Researcher: The surface this nanobody covers on the replication protein A 14 kDa subunit takes in a short helix, several strands and neighbouring loops.

The target is: MDGPKTRVNFSMLPKHAGQYVCVVGKNLGVGPGGMTLSLETSDQQKMTAHFSKPQKDPLSAYVELVGKVGPDLSLQVERAVSFGSEFDLDAYNEVVQLSAQLPAIFPSSSY

The starting nanobody is: QVQLQESGGGLVQAGGSLRLSCAASGRTFSLNSMGWFRKAPGKEREFVAAIRWSVDYIYYADSVKGRFAFSRDNAKNTVYLQMNSLKPEDTAVYYCVAKDRNAGGTLYYGENAYWGQGTQVTVSS

Predicted complex (target, then binder):
């Protein structure tokens, strides 16, 4: 699990079901017992992240989550990193959208 | 406020088929998910199938995958559940559920969702 993980927004999740991804978003709150987090993605979709253990430390307003995409497009989190109180989600969304298009943009480039 | 009206339940022999419908009315423009749960006597309610509108993604419980097919008619704000190869263990009250885009989370657990009144499905052996 230590290799690079594809950075995604919510619209990309169906193509990654059952796979590990990296999602950055706005922390909307931790649920009862610290076992879940509600996240607003960079494309303004709300999703649920599930932890295997209660979260001990508070997570910041913006977070990076690495985890496995569930069949309901939730995330089973393996690692969470706080990004602080400010983060440019619009810029992040542009980057992930462009990165998803790079193979499609260049696969037929036989120059 | 959203109202959900289920129909299409009934009695069917094992191996048979039924099609459930759920029509949504009211403030339906804010919904991002609709789906089905079921409740059998003496058991907890169980997720069956749902759609996430924003990504046109349909998902199923493992117990019904391959036998049940979810579909929708966006013009009528209606979703359907085609139930094939029915078994006695599919006997339950089937509930239509819907979730507002602002409620957060997934429909998989039924949290913060609108619920219909339910329709009985009985599968005899």
């Amino acid at each position: 699990m230590d290799g690079p993980k594809t950075r995604v927004n919510f619209s990309m999740l169906p193509k990654h079901a059952g796979q590990y991804v990296c999602v950055v978003g706005k922390n909307l709150g931790v649920g009862p017992g610290g076992m879940t987090l509600s996240l607003e993605t960079s494309d303004q979709q709300k999703m649920t992240a599930h932890f295997s253990k209660p979260q001990k430390d508070p997570l910041s307003a913006y977070v990076e989550l690495v985890g496995k995409v569930g069949p309901d497009l939730s995330l089973q989190v393996e690692r969470a990193v706080s990004f602080g109180s400010e983060f440019d989600l619009d810029a992040y969304n542009e980057v992930v959208q462009l990165s998803a298009q790079l193979p499609a943009i260049f696969p037929s480039s036989s120059y | 406020q959203v109202q959900l009206q289920e129909s299409g339940g009934g009695l069917v022999q094992a191996g048979g088929s039924l099609r459930l419908s759920c029509a949504a009315s009211g403030r339906t423009f804010s919904l991002n998910s609709m789906g089905w749960f079921r409740k059998a006597p003496g058991k907890e309610r169980e997720f069956v199938a749902a759609i996430r509108w924003s990504v046109d993604y349909i998902y199923y419980a493992d117990s019904v995958k391959g036998r049940f097919a979810f579909s929708r008619d966006n013009a009528k704000n209606t979703v359907y559940l085609q139930m094939n190869s029915l078994k006695p263990e599919d006997t339950a009250v089937y509930y239509c559920v819907a979730k507002d885009r602002n409620a957060g989370g997934t429909l998989y657990y039924g949290e913060n969702a609108y619920w219909g009144q339910g329709t009985q499905v009985t599968v005899s052996s």

Modeller: All structures and binding outcomes here are computed predictions, not measurements. Numbering runs sequentially along each chain, with no antibody scheme. The binder touches the target through two loops: CDR2, including positions 52 to 59, and CDR3, including 101 to 113.

Researcher: Binder Val55 rests against target Phe10, Ser11 and Pro14, while Arg101 grazes target Lys46. What do Val55→Pro and Arg101→Gly do?

Modeller: The variant ranks lower, so the start remains the working design. Neither new residue keeps a steady contact, the binder shifts, and hydrogen bonds to target Gln45 and Pro71 disappear. Proline restricts a backbone and glycine loosens it, so either may reshape its loop.

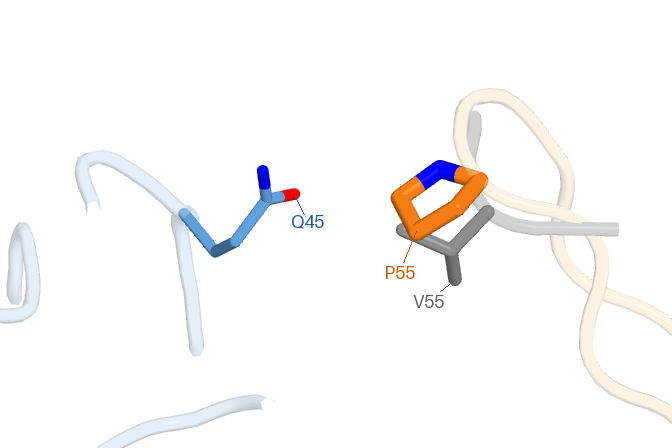
Val55→Pro near target Gln45, with the old binder overlaid on the new pose; old side chains are gray, new ones orange and target residues blue. These views use one predicted model apiece and draw its polar contacts as dashes; the description keeps to bonds found in a majority of the models.

Researcher: And Arg52→Ile with Gly104→Phe? Arg52 touches target Phe10 and hydrogen-bonds to Gln45 and the Lys46 backbone; Gly104 has no steady partner.

Modeller: The modelled interaction gets stronger, and both swaps are kept. Ile52 lies against target Phe10 and Leu73, while Phe104 covers target Gly29, Val30, Gly31 and Ser38. Glycines leave backbone exposed for a ring to lie on. Added nonpolar packing probably outweighs the lost hydrogen bonds, though neither swap is isolated.

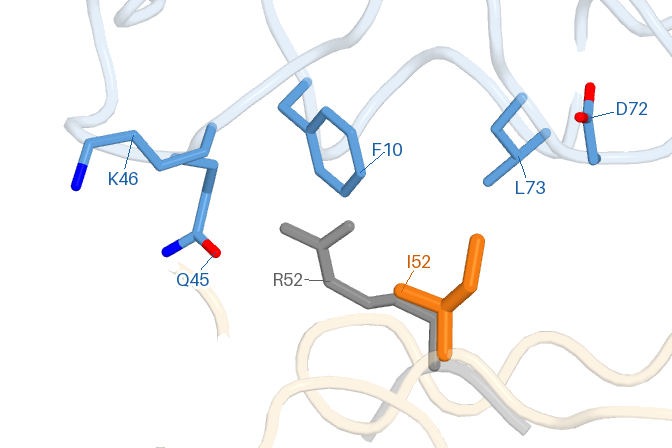
Arg52→Ile among target Phe10, Gln45, Lys46 and Leu73.

Researcher: Binder Tyr59 sits on target Pro71 and Asp72, and Arg101 still grazes Lys46. How do Tyr59→Leu and Arg101→Tyr fare?

Modeller: They rank far lower and are dropped. Leu59 keeps the same partners and Tyr101 leans on Lys46, so the contacts don't explain the fall. Leucine may be a poor substitute for a flat ring.

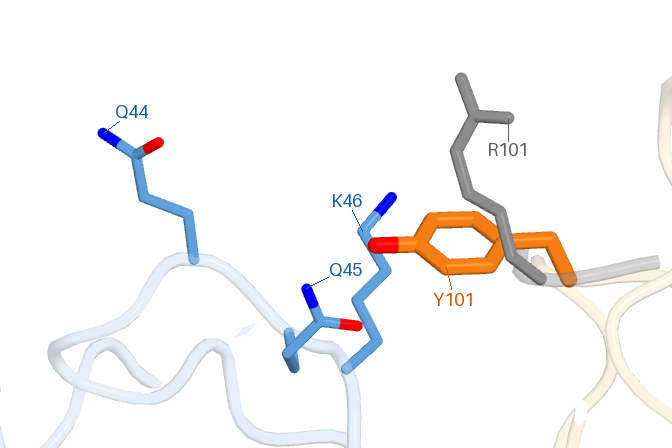
Arg101→Tyr beside target Gln44, Gln45 and Lys46.

Researcher: What about Tyr108→Met and Ala113→Val? Tyr108 touches target Asp72, and Ala113 has no stable contact.

Modeller: The ranking is about level, so the working design stays. Met108 reaches target Pro71 as well as Asp72, while Val113 finds no steady partner. An extra contact need not bring a gain.

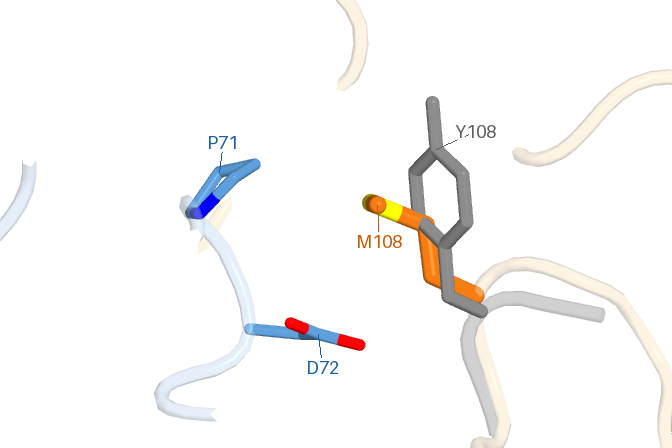
Tyr108→Met beside target Pro71 and Asp72.

Researcher: Binder Asn102 hydrogen-bonds to target Lys46, and Tyr109 rests on target His50. What follows from Asn102→Ser and Tyr109→Ile?

Modeller: A much weaker modelled interaction, so neither stays. The binder has no reliable placement from which to read contacts. Serine may be too short to reach the lysine, or branched isoleucine may fit poorly by the histidine.

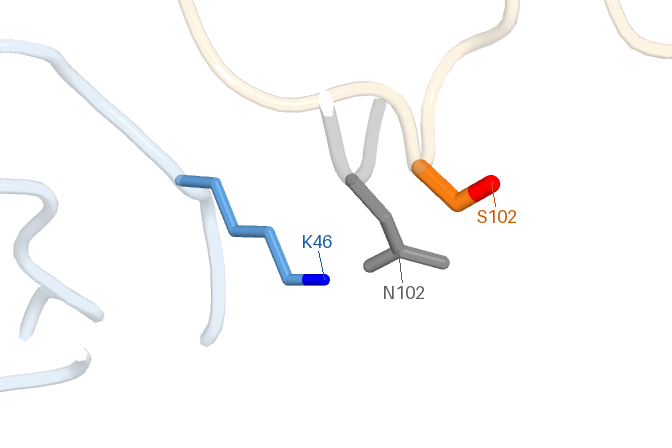
Asn102→Ser near target Lys46.

Researcher: Suppose Tyr108→Met comes with Arg101→Pro, replacing the tyrosine on target Asp72 and the arginine brushing target Lys46.

Modeller: That ranks higher and becomes the working design. Met108 again spans Pro71 and Asp72, and Pro101 only skims Lys46. Since methionine brought no gain alongside Val113, proline may be helping by stiffening CDR3, alone or together with Met108.

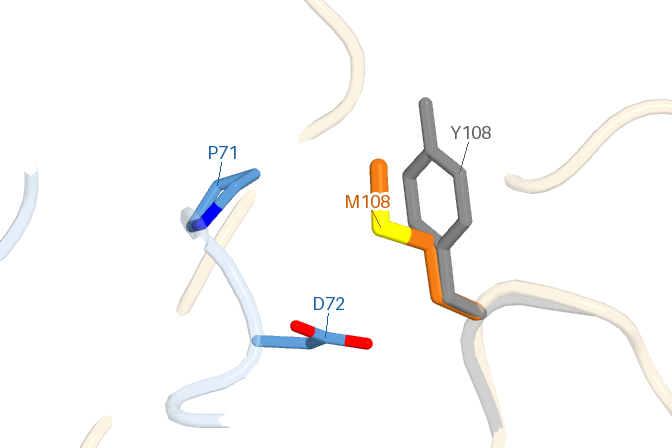
Tyr108→Met with target Pro71 and Asp72.

Researcher: What of Tyr59→Lys and Thr106→Arg? Tyr59 covers target Pro71 and Asp72, and Thr106 touches and hydrogen-bonds to that aspartate.

Modeller: The variant ranks far lower and is set aside, its position on the target uncertain. Positive charges might seem suited to aspartate, but losing the ring or crowding threonine's site probably costs more.

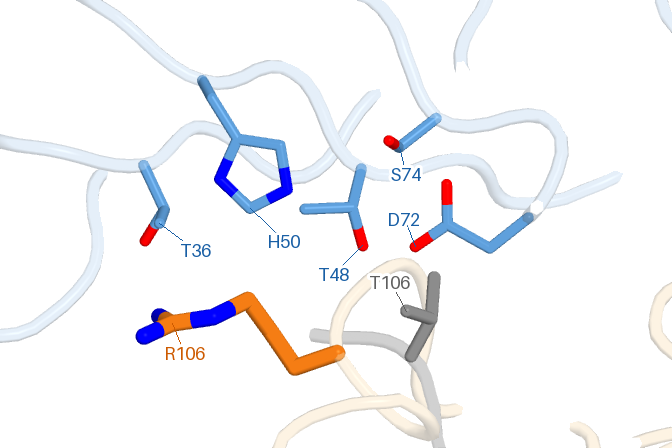
Thr106→Arg overlaid on the earlier pose, near target Thr48, His50 and Asp72.

Researcher: Binder Ser54 hydrogen-bonds to target Gln45, and Phe104 covers the target's Gly29 to Gly31 stretch and Ser38. How about Ser54→Ala with Phe104→Asp?

Modeller: The modelled interaction gets much weaker, with no dependable arrangement, and both are discarded. Alanine cannot make the side-chain hydrogen bond, and aspartate puts a charge where a ring lay. Either could be responsible.

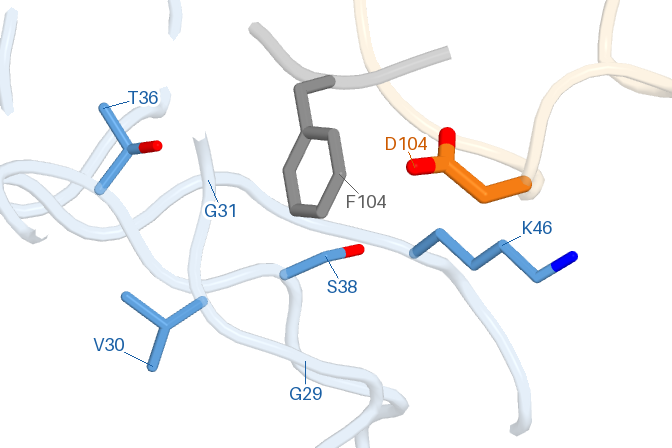
Phe104→Asp overlaid on the earlier pose, near target Gly29, Val30, Gly31 and Ser38.

Researcher: And Tyr57→Asn with Tyr59→Phe? Tyr57 touches target Pro14, Pro71 and Leu73 and hydrogen-bonds to the Pro71 backbone; Tyr59 meets Pro71 and Asp72.

Modeller: This pair ranks far lower and is not kept. Its contacts are uncertain, but asparagine is probably too small to bridge the two target prolines, and phenylalanine lacks a hydroxyl that may matter.

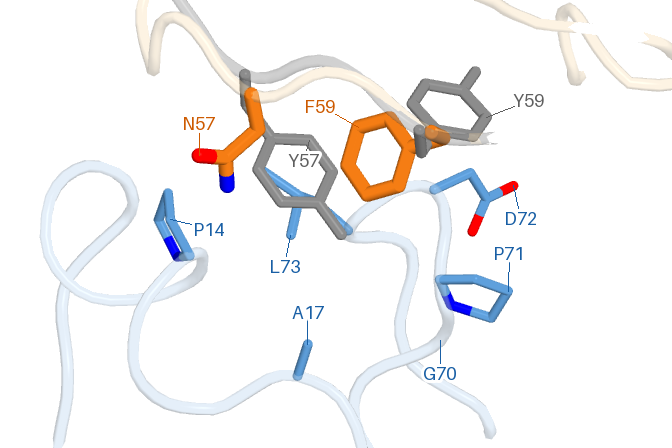
Tyr57→Asn and Tyr59→Phe overlaid on the earlier pose, near target Pro14, Pro71, Asp72 and Leu73.

Researcher: Binder Ile52 nestles against target Phe10 and Leu73, and Thr106 hydrogen-bonds to target Asp72. What happens with Ile52→Trp and Thr106→Leu?

Modeller: The modelled interaction weakens sharply, and the working design stands. No clear binding position emerges. Tryptophan may be too bulky, while leucine adds size and removes threonine's hydroxyl.

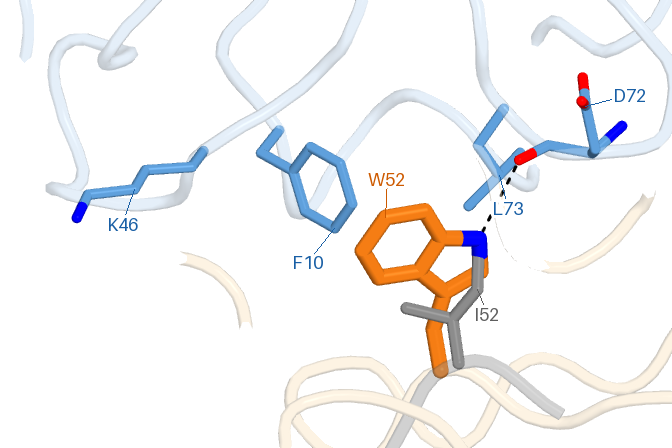
Ile52→Trp among target Phe10, Lys46, Asp72 and Leu73.

Researcher: Take Tyr57→Arg and Thr106→Val, where the old residues hydrogen-bond to the target's Pro71 backbone and Asp72, respectively.

Modeller: They rank far lower and are dropped, with the binder's placement unresolved. Valine keeps threonine's shape without its hydroxyl, and arginine replaces a ring with a flexible charged chain in a largely nonpolar patch. Both could contribute.

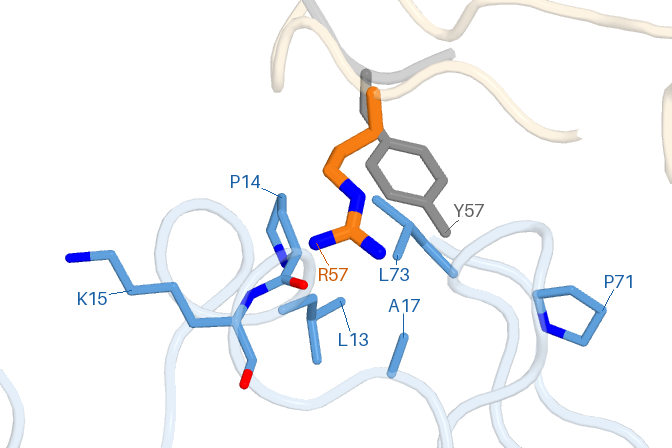
Tyr57→Arg overlaid on the earlier pose, near target Pro14, Pro71 and Leu73.

Researcher: What if the binder tyrosines around target Pro71 change through Tyr57→Phe and Tyr59→Leu?

Modeller: The variant ranks far lower, without a trustworthy position, so both tyrosines stay. Phe57 lacks the hydroxyl that probably bonds to the target backbone. However, Leu59 also appeared in an earlier steep fall, so that hydroxyl cannot take all the blame.

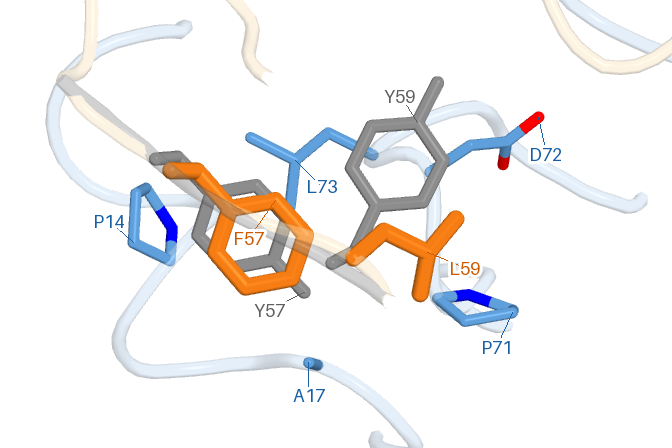
Tyr57→Phe and Tyr59→Leu overlaid on the earlier pose, near target Pro14, Pro71 and Asp72.

Researcher: Binder Val55 now touches target Phe10 and Pro14, with Tyr59 on Pro71 and Asp72. Where do Val55→Pro and Tyr59→Phe rank?

Modeller: Far lower, and neither is carried forward. Pro55 keeps only Phe10, Phe59 keeps only Asp72, and binder Ile52 loses Phe10. Thr106 gains target Thr48, but that apparently cannot offset the thinner CDR2 packing.

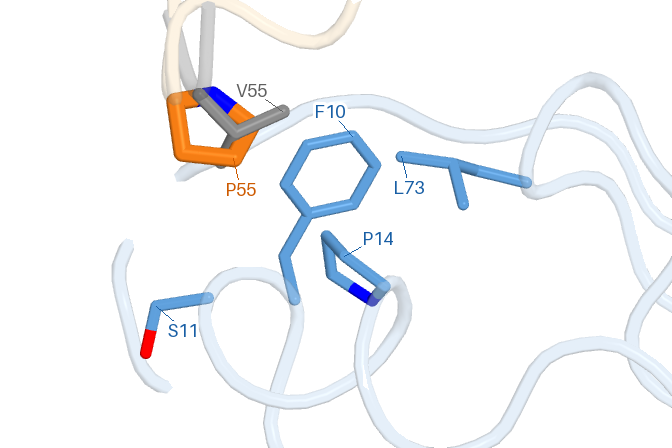
Val55→Pro beside target Phe10, Ser11, Pro14 and Leu73.

Researcher: And Ser54→Gln with Asn102→Arg? The old residues hydrogen-bond to target Gln45 and Lys46, respectively.

Modeller: The modelled interaction gets weaker, so the swaps are left behind. Gln54 touches Gln45 without the hydrogen bond, and Arg102 has no lasting contact. These sites probably suit short polar groups, and the lysine may repel arginine.

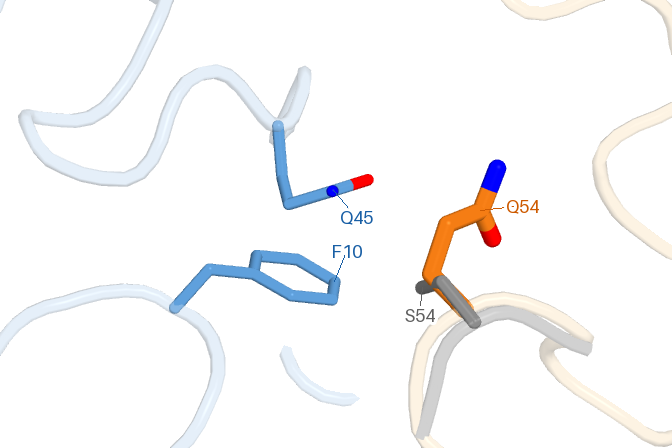
Ser54→Gln near target Phe10 and Gln45.

Researcher: Binder Tyr109 now only brushes target His50 and Asp72, and Ala113 still lacks a steady partner. What do Tyr109→Arg and Ala113→Val bring?

Modeller: The variant ranks higher, and both join the working design. Arg109 lies against His50 and hydrogen-bonds to it, while Val113 makes no stable contact. Binder Pro101 settles onto target Lys46, Phe104 adds target Pro32, and Thr106 trades target Asp72, hydrogen bond included, for Thr48. Arginine's long reach and hydrogen-bond donors make it the likelier cause, though it is not tested alone.

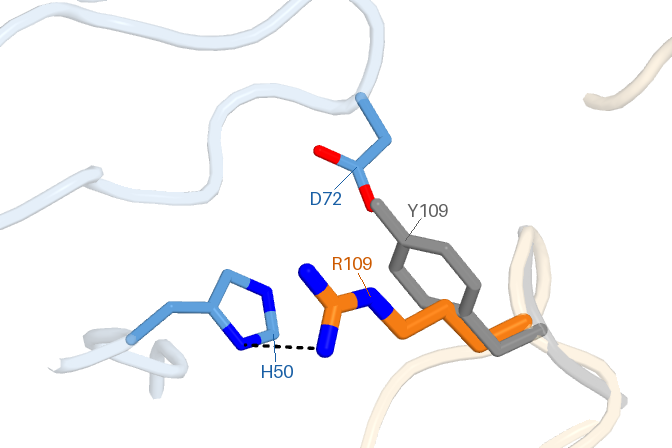
Tyr109→Arg beside target His50 and Asp72.

Researcher: How about Tyr59→Lys and Asn102→His, changing the ring on target Pro71 and Asp72 and the hydrogen-bond partner of target Lys46?

Modeller: The modelled interaction is much weaker, and neither is adopted. The binder cannot be placed with confidence. Lysine offers no flat face to the proline, and histidine may not reproduce asparagine's bonding geometry.

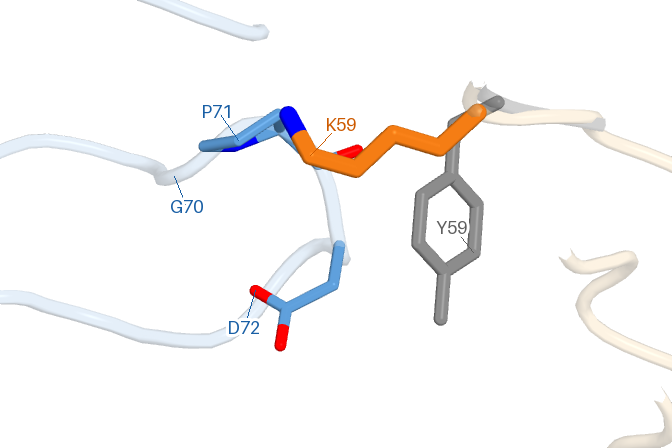
Tyr59→Lys overlaid on the earlier pose, near target Gly70, Pro71 and Asp72.

Researcher: Binder Ser54 hydrogen-bonds to target Gln45, as the Gly105 backbone does to target Thr48. What comes of Ser54→Asn and Gly105→Glu?

Modeller: They rank far lower, leaving the working design unchanged. No reliable contacts emerge. Glutamate may crowd a close backbone approach, and asparagine may misplace the bond to Gln45.

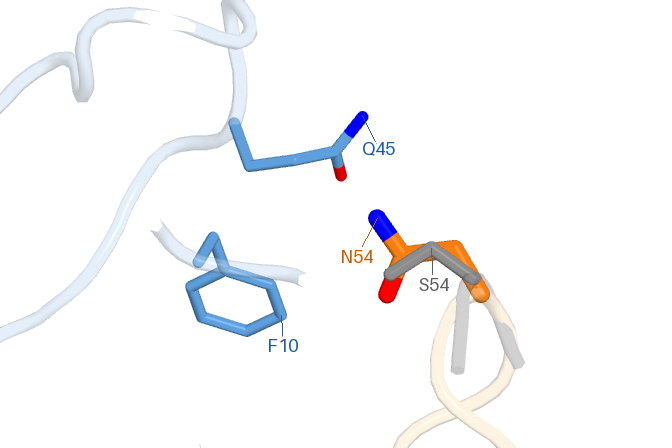
Ser54→Asn overlaid on the earlier pose, near target Phe10 and Gln45.

Researcher: And Ile52→Thr with Tyr57→Trp? Ile52 meets target Phe10 and Leu73, while Tyr57 spans target Pro14, Pro71 and Leu73.

Modeller: The modelled interaction gets far weaker, its geometry is doubtful, and both are rejected. Threonine brings polarity to a nonpolar patch, and tryptophan is larger than tyrosine and lacks its hydroxyl. Either might disturb the fit.

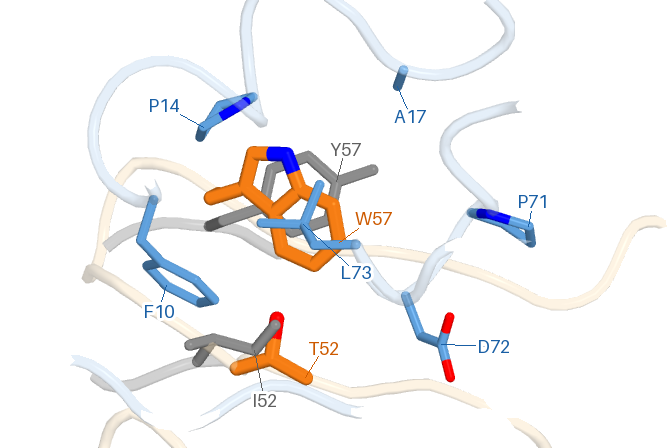
Ile52→Thr and Tyr57→Trp overlaid on the earlier pose, near target Phe10, Pro14, Pro71 and Leu73.

Researcher: Which design comes out best overall?

Modeller: The one carrying Arg52→Ile, Arg101→Pro, Gly104→Phe, Tyr108→Met, Tyr109→Arg and Ala113→Val. It ranks far higher than the start, and its interface is confidently predicted.

Its sequence is: QVQLQESGGGLVQAGGSLRLSCAASGRTFSLNSMGWFRKAPGKEREFVAAIIWSVDYIYYADSVKGRFAFSRDNAKNTVYLQMNSLKPEDTAVYYCVAKDPNAFGTLMRGENVYWGQGTQVTVSS

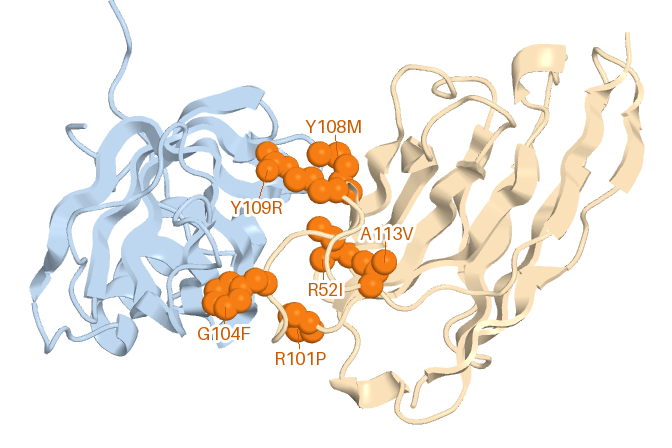
The whole final complex, with the target pale blue, the binder pale orange and side chains that differ from the start as orange spheres.

Researcher: So what does this target want from a binder?

Modeller: In CDR2, the predictions favor medium-sized nonpolar side chains, Ile52 and Val55, around target Phe10, and tyrosines at 57 and 59 around target Pro71. Small polar Ser54 supplies a hydrogen bond to target Gln45.

In CDR3, they favor Pro101 and a hydrogen-bonding Asn102 at target Lys46, an aromatic ring at 104 over target Gly29 to Pro32, and compact Gly105 and Thr106 by target Thr48. Flexible Met108 covers target Pro71 and Asp72, and Arg109 provides a long donor for target His50.

They disfavor variants that replace either CDR2 tyrosine, put proline at 55, lengthen 54 or 102, or bring acidic side chains to 104 or 105. Because the swaps come in pairs, each single-position preference remains an inference.